# Mutational analysis of a nanobody designed against a FimD/PapC C-terminal domain-containing protein

The target is a FimD/PapC C-terminal domain-containing protein from Enterobacteriaceae.

Target sequence: MADFNTRVGRRVLMTLLYRGLPVPFGAEAKLKEGGSGIVGDDGQVYLTGVPEEGEISVAWSGAKQCTVHYHLAEQPEGASIIMQEEECH

Starting nanobody, numbered sequentially along the chain: QVQLQESGGGLVQAGGSLRLSCAASGTTISNYILGWYRQAPGKEREFVATITRSGRTYYADSVKGRFTISRDNAKNTVYLQMNSLKPEDTAVYYCAVFNPYSPYYYDDADYWGQGTQVTVSS

The two are predicted to dock like this:
Amino acid sequence: MADFNTRVGRRVLMTLLYRGLPVPFGAEAKLKEGGSGIVGDDGQVYLTGVPEEGEISVAWSGAKQCTVHYHLAEQPEGASIIMQEEECH
Amino acid sequence: QVQLQESGGGLVQAGGSLRLSCAASGTTISNYILGWYRQAPGKEREFVATITRSGRTYYADSVKGRFTISRDNAKNTVYLQMNSLKPEDTAVYYCAVFNPYSPYYYDDADYWGQGTQVTVSS
Repeated sequence: MADFNTRVGRRVLMTLLYRGLPVPFGAEAKLKEGGSGIVGDDGQVYLTGVPEEGEISVAWSGAKQCTVHYHLAEQPEGASIIMQEEECH
Repeated sequence: QVQLQESGGGLVQAGGSLRLSCAASGTTISNYILGWYRQAPGKEREFVATITRSGRTYYADSVKGRFTISRDNAKNTVYLQMNSLKPEDTAVYYCAVFNPYSPYYYDDADYWGQGTQVTVSS
């Protein structure tokens, strides 16, 4: 049985919130493992290769502004993208 | 001159419902994130709910499942439907308008309402 969880990771559409507000359009979300995404409308960022739990640094204007500590929720069998809200601190 | 005017507050028994309205003038709300905040005596103002330009909603844990924020861009108004009210919900409720491109976006709202008192008796 091959286990590719740490190498393949999950596909996640995260909604990032800071103090009850969406993180702004254009912010960069970086996984500790090196993947990244750009935050779109309503604080949403699409990330691939996401470990089951970890840390994401979120910055806008090129500076670190907040950090997400996440644990991916279980999804129904067959779900291809995890959709999850996260508080950024 | 931008004004936000809350209405719909008052005294209600625990378990009851109220609907707050906040009408804006001097600006159009369609391009903004809208929110409701509350402040109980002697406490800091706290987040209750926000609604984005696209209609996504976010709630404080203490109100999830009981409160619903909505917006009506044609009437330039944001609403807070409050069901299953508890004495702990007693506070002055403020509506707020946020421009996500403002340099002060996370520090303060662009505009605040005057506040409306909600009192929930046991």

All structures and binding outcomes are computed predictions, untested by experiment.

## 1. R53H

With R53H in place, the binder is predicted to match its parent, the starting design. Arg53 in CDR2 only grazes the target's Asp41, and histidine makes no lasting contact, so there is probably little to lose. The mutation is not retained.

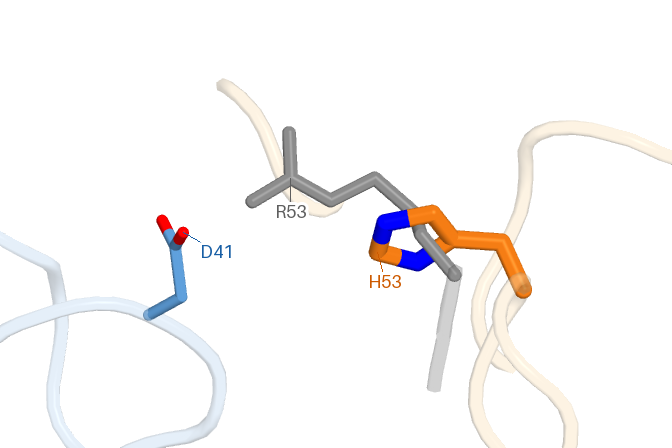
R53H near the target's Asp41, with the old side chain in gray, the new one in orange and target residues in blue. In every panel, a dashed line is a polar contact in that particular model; a bond that most other predictions lack is treated as absent in the text.

## 2. Y101F

All told, the Y101F variant is expected to bind no differently from the parent. Tyr101 in CDR3 has no persistent contact, and phenylalanine merely brushes the target's Phe25. The hydroxyl seems dispensable in this pose, and the parent stands.

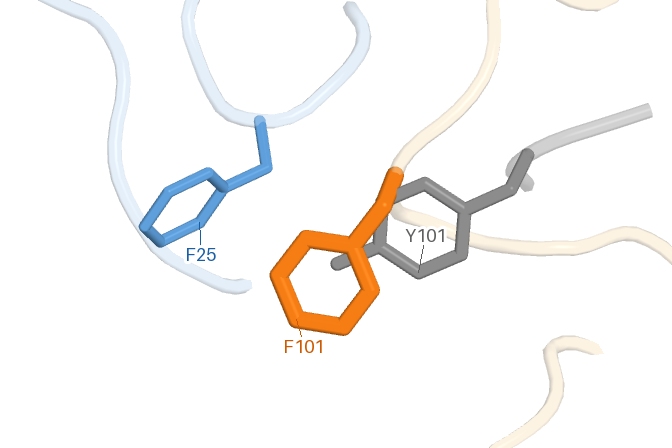
Y101F with the target's Phe25.

## 3. Y101K

Put simply, Y101K leaves the binder's predicted grip as it was. Like the tyrosine, the lysine fails to engage the target, so its charge finds no steady partner. The binder's Arg56 loses contact with the target's Asp42 at no evident cost. Lysine is not adopted.

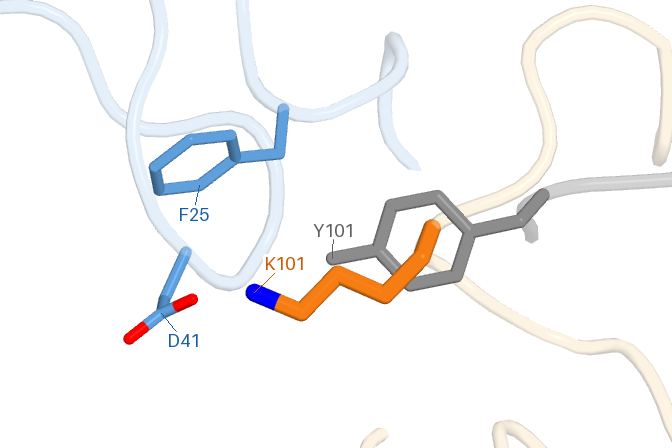
Y101K with the target's Phe25 and Asp41.

## 4. I33K and Y58F

Together, I33K and Y58F likely make the binder looser than the parent. In the parent, Ile33 in CDR1 rests against the target's Pro22, while Tyr58 in CDR2 covers Thr15, Leu17, Pro22 and Glu85. The variant cannot be placed reliably, so its contacts are unknown. A charged lysine beside the nonpolar proline is a plausible liability, but this trial cannot separate the mutations. Both are discarded.

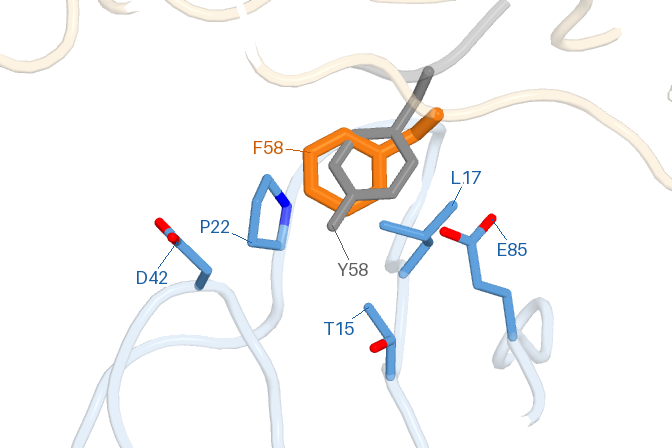
Y58F with the target's Thr15, Leu17, Pro22, Asp42 and Glu85.

## 5. T52S

Predicted affinity after T52S is unchanged. Thr52 in CDR2 both hydrogen-bonds to the target's Asp42 and lies against it. Serine keeps the bond but gives up the packing, suggesting that threonine's methyl group adds little. The parent is kept.

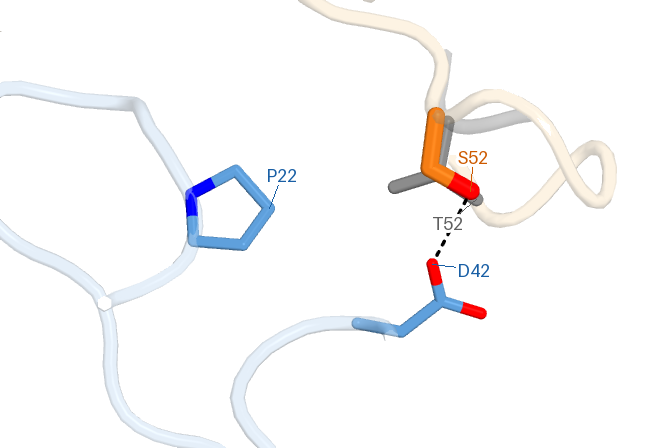
T52S with the target's Pro22 and Asp42.

## 6. Y101R

With Y101R in place, the binder appears to equal the parent in the model. Arginine, like tyrosine, makes no sustained contact, although the binder's Tyr106 gains a hydrogen bond to the backbone of the target's Val23. Position 101 seems indifferent to both aromatic and basic replacements in this background, and tyrosine stays.

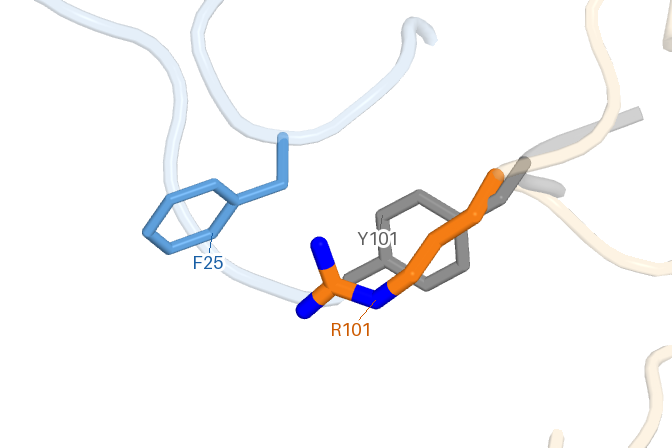
Y101R with the target's Phe25.

## 7. T52Y

All told, the T52Y variant is predicted to bind more weakly. Threonine's hydrogen bond and packing with the target's Asp42 give way to a complex too uncertain to interpret. Since serine is tolerated, the likely problem is size: a large ring would carry the hydroxyl well beyond its original position. The mutation is rejected.

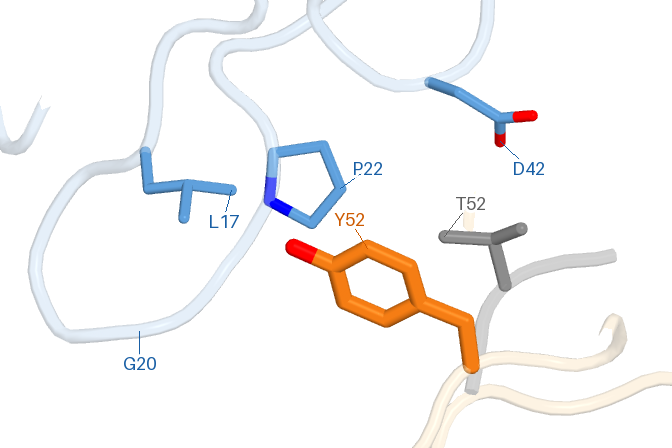
T52Y with the target's Leu17, Gly20, Pro22 and Asp42.

## 8. R56H

Put simply, R56H should leave the binder holding on just as before, according to the prediction. Arg56 in CDR2 leans on the target's Asp42, whereas histidine has no regular partner. That contact seems to contribute little, consistent with trial 3. Arginine remains.

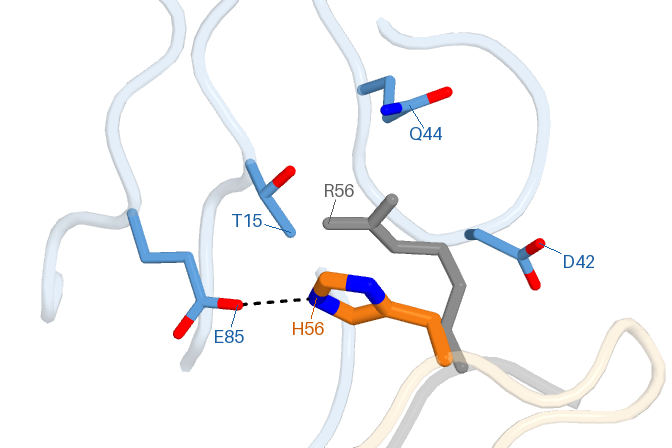
R56H with the target's Thr15, Asp42, Gln44 and Glu85.

## 9. T50H

T50H is predicted to make the binder neither tighter nor looser. Histidine preserves the hydrogen bond from this CDR2 position to the backbone of the target's Gly20 and adds packing against Gly20 and Leu21. Meanwhile, the binder's framework residue Phe47 loses its packing with Gly20, as do its Thr52 and Arg56 with the target's Asp42. Gains and losses may cancel, and the parent is unchanged.

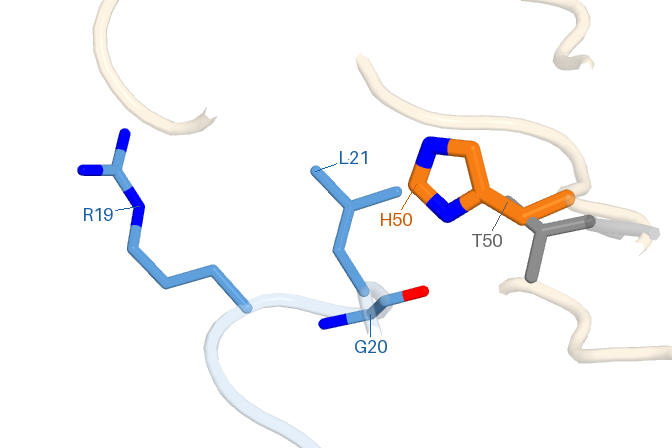
T50H with the target's Arg19, Gly20 and Leu21.

## 10. S102N

Predicted affinity after S102N is improved. Neither serine nor asparagine at this CDR3 position touches the target steadily, so the effect is presumably indirect, perhaps through loop conformation. The neighboring Tyr101 now lies against the target's Phe25 and hydrogen-bonds to Asp41, and the binder's Thr50 reaches the target's Leu21. In exchange, the binder's Thr52 and Arg56 lose packing with the target's Asp42, and its Tyr58 leaves the target's Thr15. This variant becomes the parent.

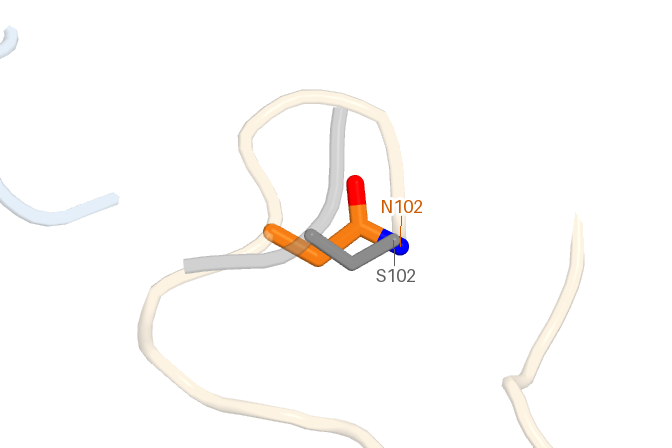
S102N, with the old binder laid onto the new pose and no target residue near enough to draw.

## 11. T50S and Y58F

With T50S and Y58F in place, the binder is predicted to outbind the parent. Ser50 keeps the hydrogen bond to the target's Gly20 backbone but gives up Leu21. Whereas the parent's Tyr58 touches only the target's Leu17, Phe58 spans Thr15, Leu17, Pro22 and Glu85. The binder's Thr52 also bonds to and packs against the target's Asp42, and its Arg56 hydrogen-bonds to the target's Thr15.

Trimming a methyl and a hydroxyl may let CDR2 settle more closely, although neither mutation can be credited alone. Both are carried forward.

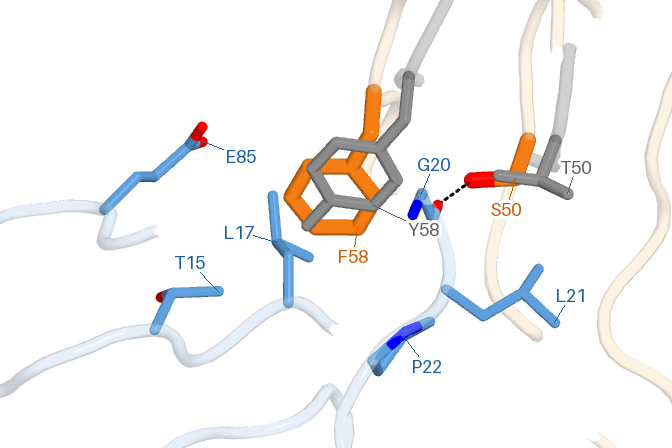
T50S and Y58F with the target's Thr15, Leu17, Gly20, Leu21, Pro22 and Glu85.

## 12. S50V

All told, the S50V variant is expected to bind far more weakly. Valine touches the target's Leu21 but has no side-chain donor for the Gly20 backbone. The binder's Ile33 also parts from the target's Pro22, and its Arg56 trades a salt bridge with the target's Glu85 for a hydrogen bond to Gln44. Valine is about the size of the tolerated threonine, which points to lost polarity as the cause. Serine is retained.

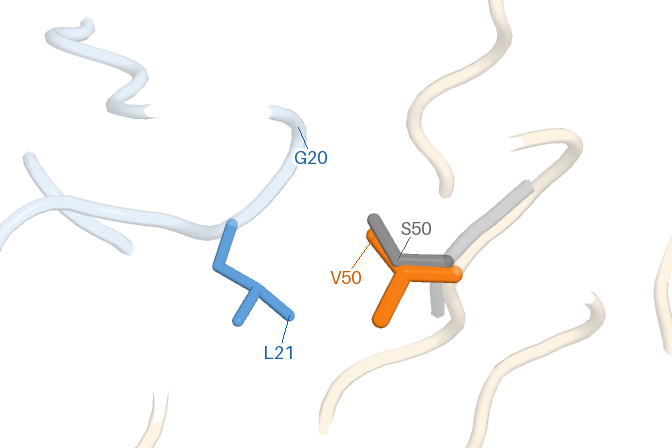
S50V with the target's Gly20 and Leu21.

## 13. I33T

Put simply, I33T loosens the binder's predicted hold. Isoleucine sits against the target's Pro22, whereas the shorter, more polar threonine only skims Leu21. The position probably needs a nonpolar side chain long enough to reach the proline, which would also fit the lysine result in trial 4. The mutation is dropped.

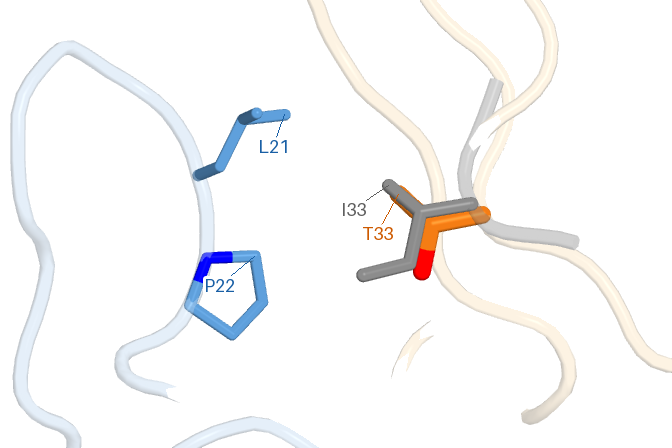
I33T with the target's Leu21 and Pro22.

## 14. S50I

S50I is predicted to make the binder much looser than the parent. Isoleucine contacts the target's Leu21 and Pro22 but forfeits the hydrogen bond to Gly20. Serine, threonine and the larger histidine all make this bond, and both residues that cannot make it fare badly. Extra hydrophobic contact apparently cannot replace it, and Ser50 stays.

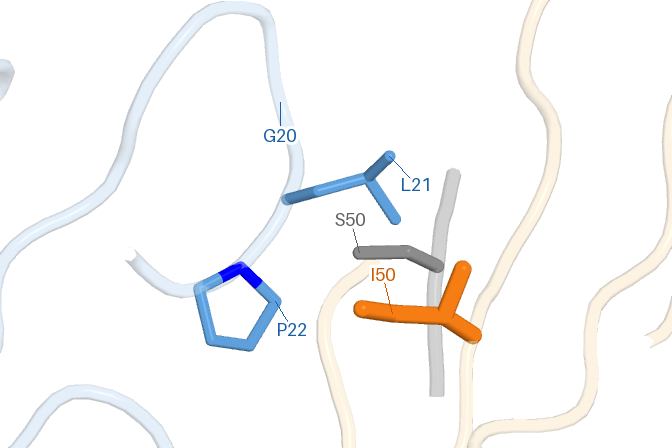
S50I with the target's Gly20, Leu21 and Pro22.

## 15. Y106P

Predicted affinity after Y106P is higher. The parent's Tyr106 in CDR3 nestles against the target's Tyr18, Leu21, Pro24 and Trp60 and hydrogen-bonds to the backbone of Pro22 and Val23. Proline keeps the packing but loses these bonds, and the backbone of the binder's Pro103 no longer bonds to the target's Trp60.

The contacts alone do not explain the gain. Proline may stiffen the loop while its compact ring still suits the aromatic and nonpolar patch. This variant becomes the parent.

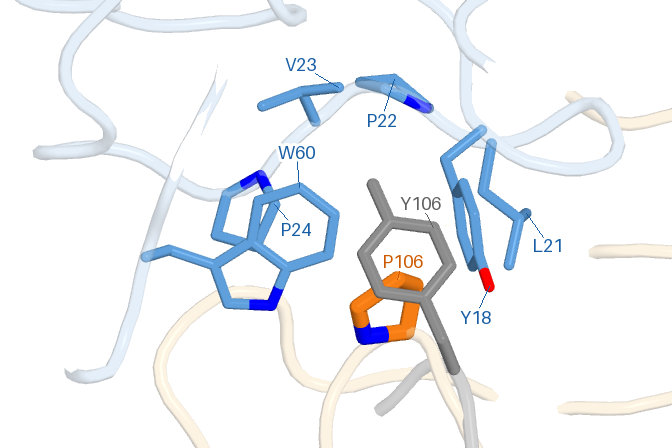
Y106P with the target's Tyr18, Leu21, Pro22, Val23, Pro24 and Trp60.

## 16. F58Y and P106F

With F58Y and P106F in place, the binder is predicted to fall far short of the parent. Tyr58 keeps only the target's Leu17, losing Thr15, Pro22 and Glu85. Phe106 meets the same target residues as proline: Tyr18, Leu21, Pro24 and Trp60. The binder also loses the hydrogen bond from its Arg56 to the target's Thr15 and the salt bridge from its Asp107 to the target's Lys64.

Poorer CDR2 seating, a more flexible CDR3 or both could be responsible. Neither mutation is kept.

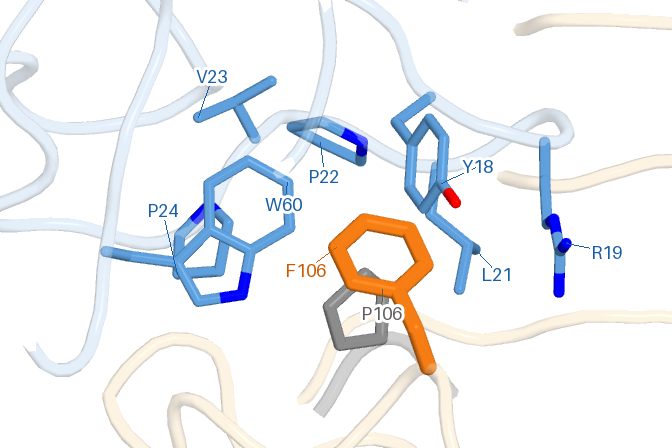
P106F with the target's Tyr18, Arg19, Leu21, Pro22, Val23, Pro24 and Trp60.

## Final design and target preferences

The best design comes from trial 15 and carries T50S, Y58F, S102N and Y106P. Its interface is modelled with confidence, and its predicted binding is far better than that of the starting design.

Final sequence: QVQLQESGGGLVQAGGSLRLSCAASGTTISNYILGWYRQAPGKEREFVASITRSGRTFYADSVKGRFTISRDNAKNTVYLQMNSLKPEDTAVYYCAVFNPYNPYYPDDADYWGQGTQVTVSS

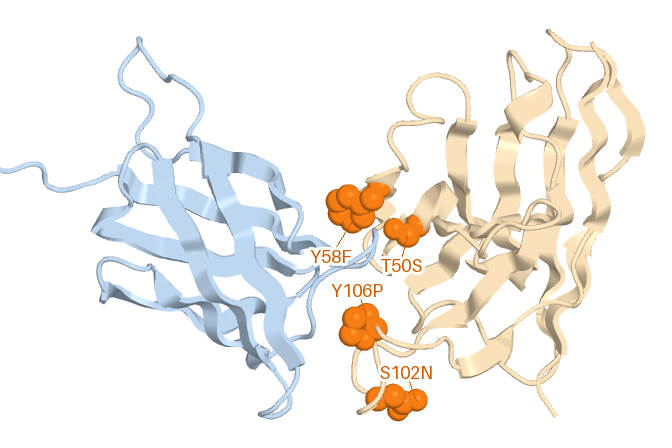
The final complex, with the target in pale blue, the binder in pale orange and side chains that differ from the start as orange spheres.

The predictions favor a binder that surrounds the target's loop from Gly20 to Phe25. Binder position 50 needs a side chain that can hydrogen-bond to the Gly20 backbone, and position 33 prefers nonpolar isoleucine against Pro22. The binder's Phe47, Phe98 and Tyr105, none of them varied, supply aromatic packing along this loop. Phenylalanine at 58 covers the target's patch around Leu17, though it was never tested alone. In CDR3, the models prefer proline at 106, against the target's Tyr18, Leu21, Pro24 and Trp60, and asparagine at 102, which seems to help Tyr101 engage.

Polar contacts complete the interface. Position 52 suits a small residue beside the target's Asp42, to which the binder's Ser54 hydrogen-bonds. The binder's Arg53, Arg56 and Asp107 form salt bridges with the target's Asp41, Glu85 and Lys64, respectively. Positions 53, 56 and 101 tolerate substitution in the starting design, but may be less forgiving with their final contacts in place.

The predictions disfavor valine or isoleucine at 50, a shorter polar residue at 33, a bulky ring at 52, and the pairing of Tyr58 with Phe106.